Reshaping a nanobody against a bacterial SprT-like protein

A glutamine sits in a surface loop of a bacterial SprT-like domain-containing protein, where both CDR1 and CDR3 of our starting nanobody meet it. Around it, the site spans loops and helices rich in glutamate and tyrosine. All structures and binding outcomes here are computed, and none has been measured.

The target, possibly one domain of the protein: MIYLQINGQIKNKKYIYGYLENLSRSLNIHRLRSKAIIVRFSKELDDGNQGNCWGDRKEGYITINIAKTCEGEPYSTAEMMQTLAHEMVHAKQYLRGELDGYSGSWKGRKPRNYQYHNQPWEKEAYAREEYLFGTCW

The starting nanobody: QVQLQESGGGLVQAGGSLRLSCAASAALSDIRFIGWYRQAPGKERAAAAAALSGGLTTAADSVKGRFTISRDNAKNTVYLQMNSLKPEDTAVYYCAAFLKSRKAKRYWGQGTQVTVSS

Here is the predicted structure of the unmutated complex.
């Protein structure tokens, strides 16, 4: 099983571990026993985003950050878990070498200047997050 | 940026029903989360029901089986069907949404009053 760790104060941590295991199986990354995914829950993120995913296949671990509040208003559990599914798609993209965080390459192609909504990695993540949340939570 | 407009609130007797509407100024396909919150007198605002993308829904335990959320993508509208209303359901009901975007921003409607008399 890929190593999974949750950091930060969050309710229902045991259920979130189960969710991460289900997500890892659905994304077919669960057998990467030398790899790790570290999920951090923070009040707000420095980049102002709902979540982010940092990774490099070379280092063998992925860091996911999930915000607990937006402008002081708490996210619901459902909102945070769907965001976590989105970021787990990015974790899969890094771990399989589909997205290279060092070079910016996508599926072996040279970096291109994409608008946010046209980024292939974001298109996949948005397209899959609802199904993954609905089937894995 | 999206604008949300609630409607359908009003006065109703206990055991009655109401249907709230939330019209969005953007296509629902551009909205990541959209749902209903309520704020009872003297209390903090709390989630009541949410329509997740892809047709999944959630509801708070206090309203399960009584409130149903639904969507009409052609009208860019989300509905909250409220049945078997109780006086404790009295609150201002707000629609709130997130866009599919990098920045964290929750957009709120102005709210619609629901009053349930005993």
């Amino acid at each position: 099983m890929i190593y999974l760790q949750i950091n930060g104060q969050i309710k229902n941590k045991k259920y979130i571990y189960g969710y991460l295991e289900n997500l890892s199986r659905s994304l077919n990354i669960h057998r990467l026993r030398s790899k790790a995914i570290i999920v951090r829950f923070s009040k707000e993120l420095d980049d102002g985003n709902q979540g982010n995913c940092w990774g490099d296949r070379k280092e063998g671990y992925i860091t996911i950050n999930i915000a607990k509040t937006c402008e002081g208003e708490p996210y619901s559990t459902a909102e945070m878990m769907q965001t976590l599914a989105h970021e787990m798609v990015h974790a899969k993209q890094y771990l399989r070498g589909e997205l290279d965080g060092y070079s910016g390459s996508w599926k072996g192609r040279k970096p291109r200047n994409y608008q946010y909504h046209n980024q292939p990695w974001e298109k996949e993540a948005y397209a899959r997050e609802e199904y993954l949340f609905g089937t894995c939570w | 940026q999206v604008q949300l407009q609630e409607s359908g609130g009003g006065l109703v007797q206990a055991g009655g029903s109401l249907r709230l509407s939330c019209a969005a100024s953007a296509a629902l396909s551009d909205i990541r989360f959209i749902g209903w919150y309520r704020q009872a007198p003297g209390k903090e605002r709390a989630a009541a029901a949410a329509a997740l993308s892809g047709g999944l829904t959630t509801a708070a335990d206090s309203v399960k089986g009584r409130f149903t959320i639904s969507r009409d993508n052609a009208k860019n509208t989300v509905y909250l069907q409220m049945n078997s209303l109780k006086p404790e359901d009295t609150a201002v009901y707000y629609c709130a949404a997130f866009l599919k975007s990098r920045k964290a921003k929750r957009y709120w409607g102005q709210g619609t009053q629901v009053t349930v008399s005993s």

Numbering runs sequentially along each chain, without an antibody scheme, which makes that glutamine Q50. Each trial applies a mutation to the working design, the best nanobody so far, and is judged against it.

The first trial is L52T in CDR2, and the modelled interface improves. Leucine lay against target A78 and F133, whereas threonine touches target E130 and hydrogen-bonds to it. A small polar side chain probably suits this acidic neighbour. L52T is carried forward.

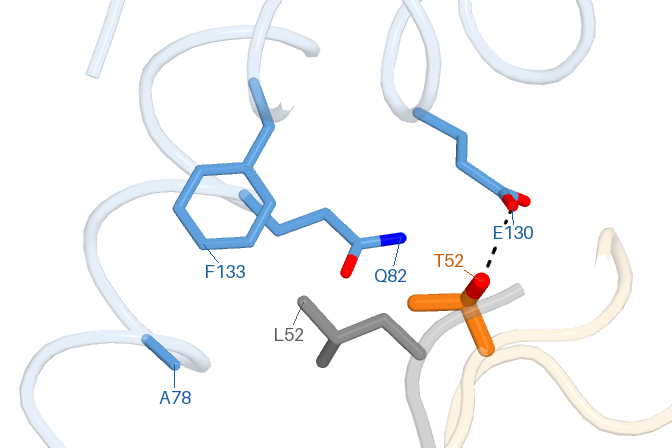
L52T near target A78, Q82, E130 and F133, with the old side chain gray, the new one orange and target residues blue. Throughout, dashed lines are the polar contacts of just the one model drawn; the text follows the consensus of the predictions, so the two can differ.

With S101A in CDR3, the modelled interface deteriorates sharply. The serine's backbone hydrogen-bonded to target Q50 and Y126, and the variant cannot be placed reliably. Alanine has the same backbone, so the missing hydroxyl may have helped shape the loop.

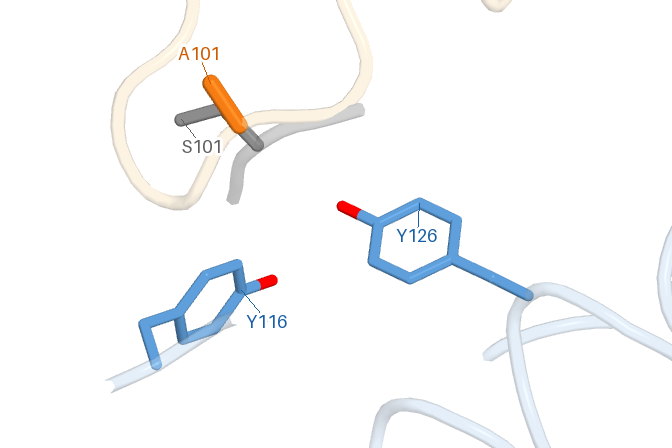
S101A with target Y116 and Y126.

L56G, in CDR2, improves the modelled interface. Leucine rested on target F133, while glycine only grazes it and A78. Meanwhile, binder T52 gains contact with target A78 and E79, suggesting that the loop settles differently without the bulk. L56G joins the working design.

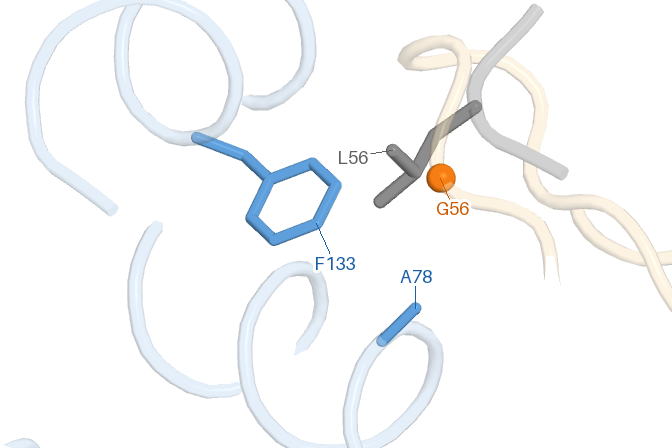
L56G near target A78 and F133, with the old binder laid onto the new pose.

S101A is tried on this new background, and the modelled interface deteriorates. Alanine keeps the backbone bond to target Y126 but loses the one to Q50, and binder R102 and K103 lose their backbone bonds to Q50 too. This fits the idea that serine holds the loop in shape.

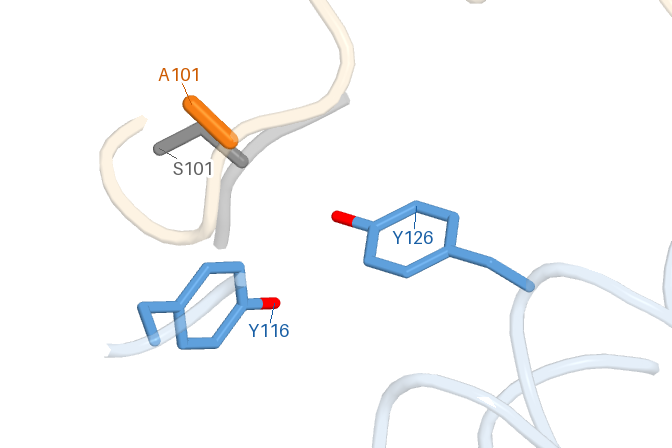
S101A in the L56G background, beside target Y116 and Y126.

Next comes G54A in CDR2, where the modelled interface deteriorates badly. Glycine made a backbone hydrogen bond to target Q82, and with alanine no dependable pose emerges. The turn may need a backbone shape that glycine adopts most easily.

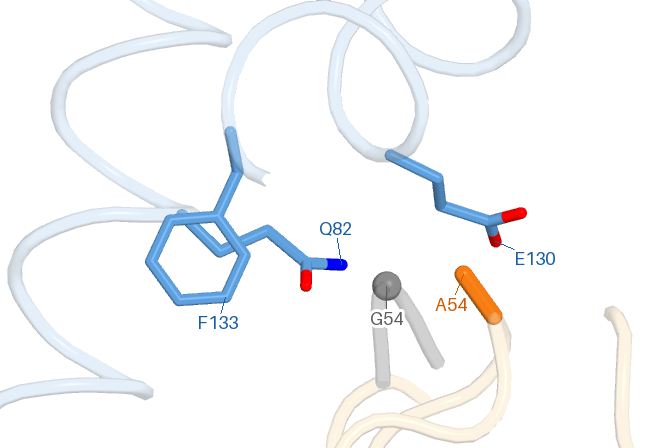
G54A laid onto the earlier design's pose, near target Q82, E130 and F133.

R106W, in CDR3, brings a large deterioration in the modelled interface. Arginine lay along target C70 and E73 and hydrogen-bonded to the backbone of C70. The variant's position is uncertain, but a rigid, uncharged ring seems a poor substitute beside this acidic loop.

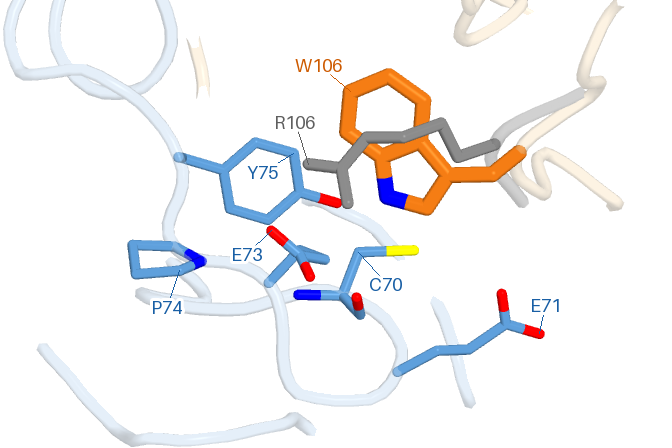
R106W laid onto the earlier design's pose, beside target C70, E71, E73, P74 and Y75.

For T57I in CDR2, the modelled interface deteriorates greatly. Neither side chain touches the target consistently, yet binder S53 and G54 lose their hydrogen bonds to target Q82, and T52 leaves target E79. Threonine may support CDR2 from within the nanobody.

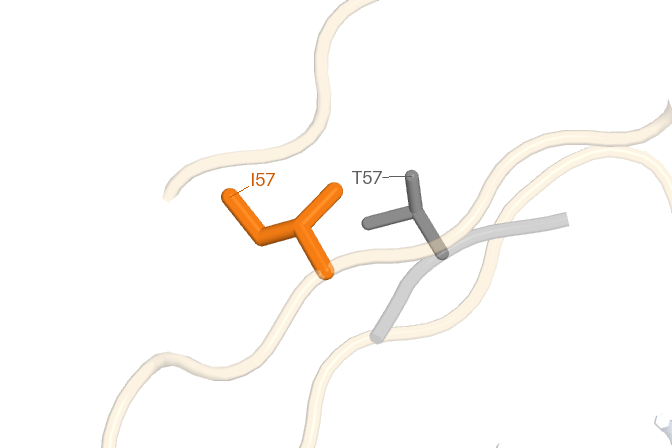
T57I, with no target residue close enough to draw.

The CDR3 mutation L99T improves the modelled interface. Both residues merely brush target Q50, and binder S101 and R102 actually lose their backbone bonds to it, so the contacts do not explain the gain. The working design takes on L99T.

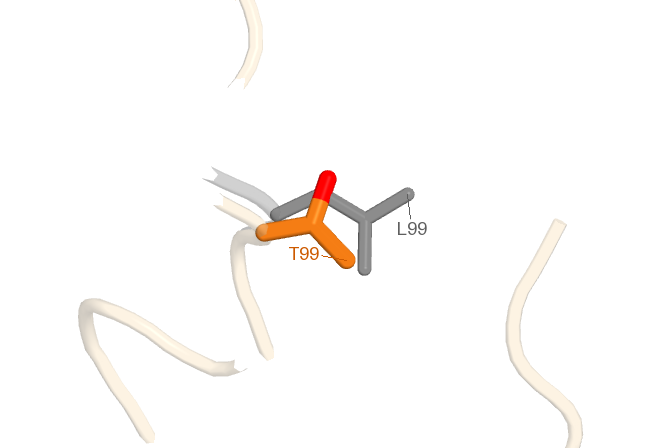
L99T, with no target residue near enough to show.

With S101D, the modelled interface deteriorates steeply. Serine's backbone was bonded to target Y126, and the aspartate variant has no trustworthy placement. As with alanine, the loop may miss serine's small, neutral hydroxyl, and a negative charge could be a further burden on this acidic surface.

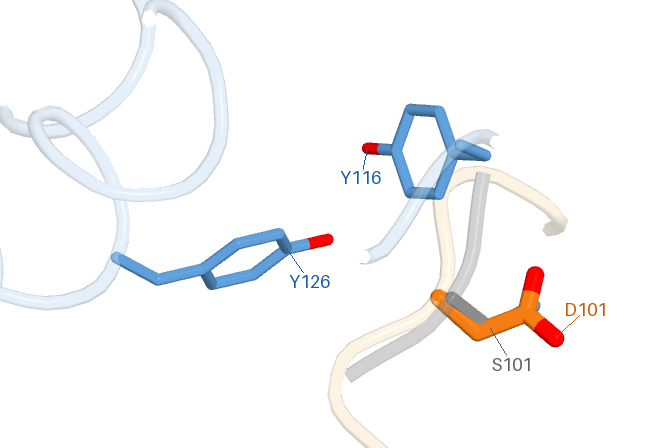
S101D with target Y116 and Y126.

In CDR1, R32S makes the modelled interface deteriorate heavily. Arginine hydrogen-bonded to target Q50, leaned on Y126 and formed a salt bridge with E129. Serine hydrogen-bonds to E129 and, through its backbone, to target Q82, but it appears to lack the reach and charge to tie the loop and helix together.

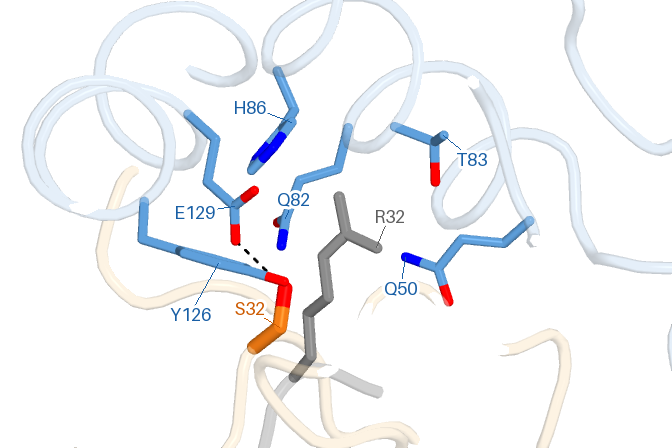
R32S among target Q50, Q82, T83, H86, Y126 and E129.

A104S adds a hydroxyl in CDR3, and the modelled interface deteriorates severely. Alanine nestled against target Q50 and shared a backbone hydrogen bond with G48. The variant's pose is unresolved, though the spot may be too snug for an extra polar group.

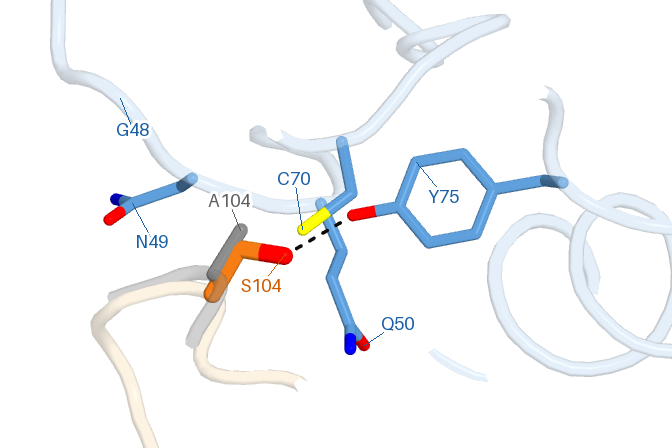
A104S near target G48, N49, Q50, C70 and Y75.

Under R32N, the modelled interface deteriorates markedly. No reliable pose replaces the one in which arginine linked target Q50, Y126 and E129. Like serine, asparagine is polar but short and neutral, which again points to length and positive charge.

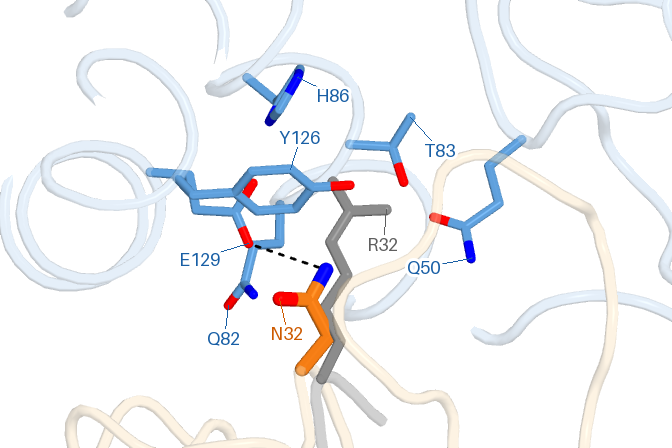
R32N among target Q50, Q82, T83, H86, Y126 and E129.

The neighbouring mutation F33H causes a major deterioration of the modelled interface. Phenylalanine lay over target E79 and Q82, and the histidine variant cannot be positioned with confidence. A smaller, more polar ring probably covers the nonpolar stems of those side chains less well.

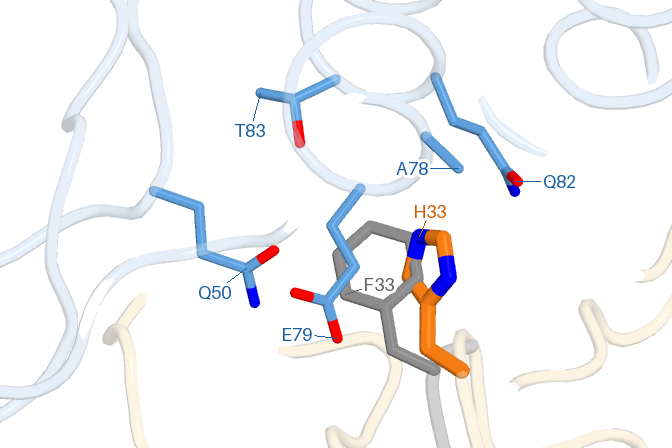
F33H near target Q50, A78, E79, Q82 and T83.

When R106S is tried, the modelled interface deteriorates drastically. Arginine's hold on target C70 and E73 gives way to an undetermined pose. Since large tryptophan and small serine both fare poorly, flexible reach and charge likely matter more than size alone.

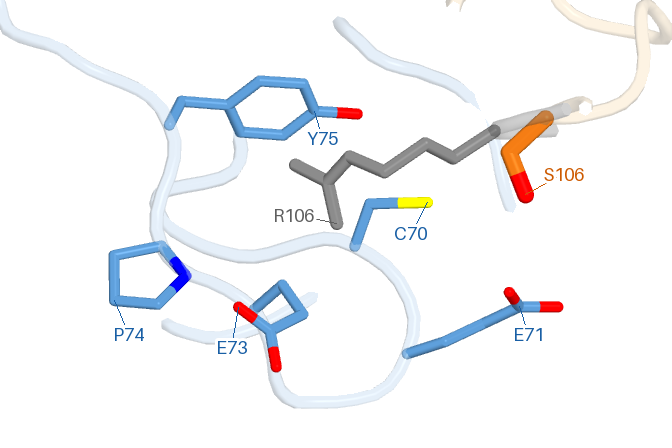
R106S laid onto the earlier design's pose, beside target C70, E71, E73, P74 and Y75.

F98I in CDR3 improves the modelled interface. Phenylalanine touched target Q50, C70 and Y75, and isoleucine keeps C70 and Y75. Binder F33 now reaches Y75 too, while R32 gains contact and a hydrogen bond with target T83. The smaller side chain may let CDR1 sit closer. F98I is kept.

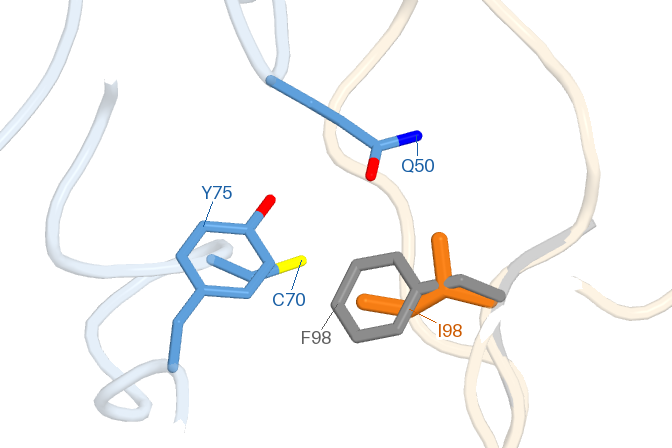
F98I with target Q50, C70 and Y75.

With I98L, the modelled interface deteriorates. Leucine stays on target Y75 but trades C70 for E79. Binder F33 leaves Y75, and R32 no longer rests on target T83 or Y126, although R106 gains a salt bridge with E79. The two isomers branch at different points, so shape is the likely cause.

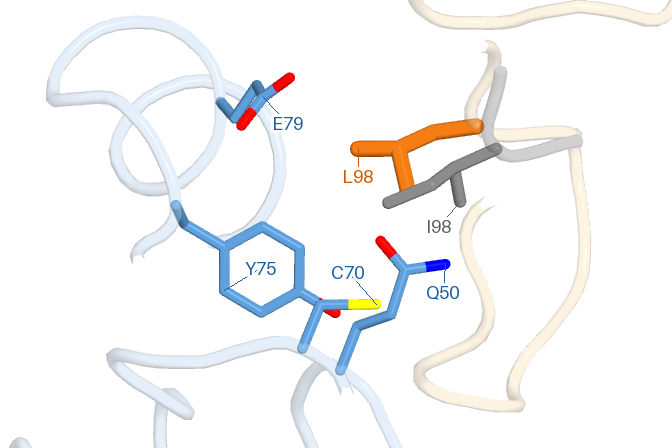
I98L with target Q50, C70, Y75 and E79.

G54H produces a steep deterioration in the modelled interface. Histidine lies against target E130 and F133, but glycine's backbone bond to Q82 is gone, and binder T52 loses target A78. As with alanine, adding a side chain seems to disturb the turn.

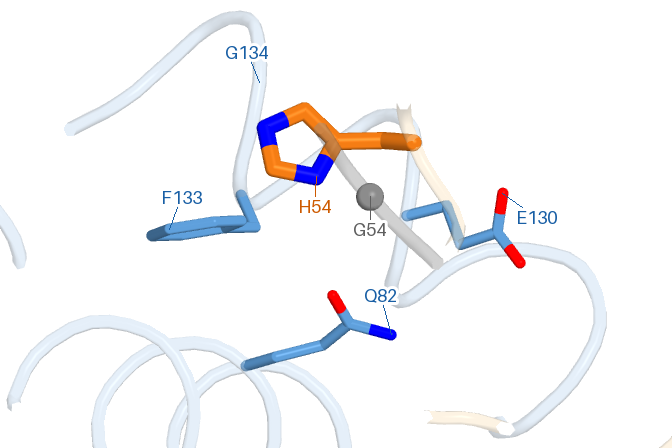
G54H near target Q82, E130, F133 and G134.

The best design overall is L52T/L56G/F98I/L99T. Its modelled interface is greatly improved over the start and is predicted with confidence.

Its sequence: QVQLQESGGGLVQAGGSLRLSCAASAALSDIRFIGWYRQAPGKERAAAAAATSGGGTTAADSVKGRFTISRDNAKNTVYLQMNSLKPEDTAVYYCAAITKSRKAKRYWGQGTQVTVSS

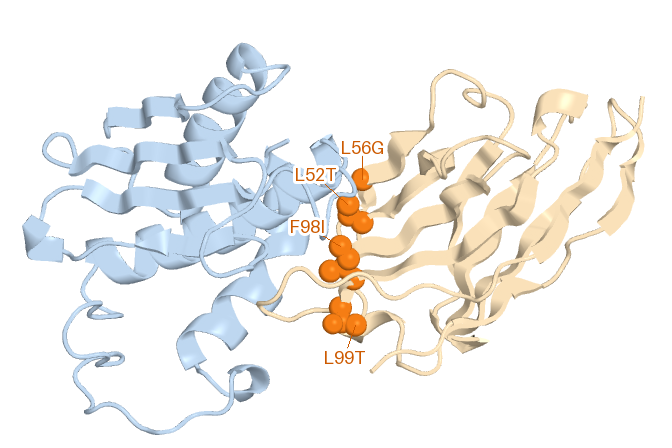
The final complex, with the target pale blue, the binder pale orange and side chains that differ from the start as orange spheres.

Against this target, the predictions favor long, positive side chains at binder positions 32 and 106. R32 links target Q50, T83, Y126 and E129, while R106 lies along the target loop from C70 to E73. Binder K100 and K105, though never varied, add salt bridges to target E130 and E71. Nonpolar contact comes from phenylalanine at binder position 33, over target Y75, E79 and Q82, and isoleucine at 98, against target C70 and Y75.

Elsewhere, the predictions favor small residues. In CDR2, T52, S53 and G54 hydrogen-bond to target Q82, with glycine preferred at 56 and threonine at 57. In CDR3, threonine is preferred at 99, and S101 and A104 belong to a stretch whose backbone bonds to target G48, Q50 and Y126. They argue against replacing either arginine with a neutral residue, adding a side chain at 54, swapping S101 for alanine or aspartate, putting isoleucine at 57 or leucine at 98, or making position 33 or 104 more polar.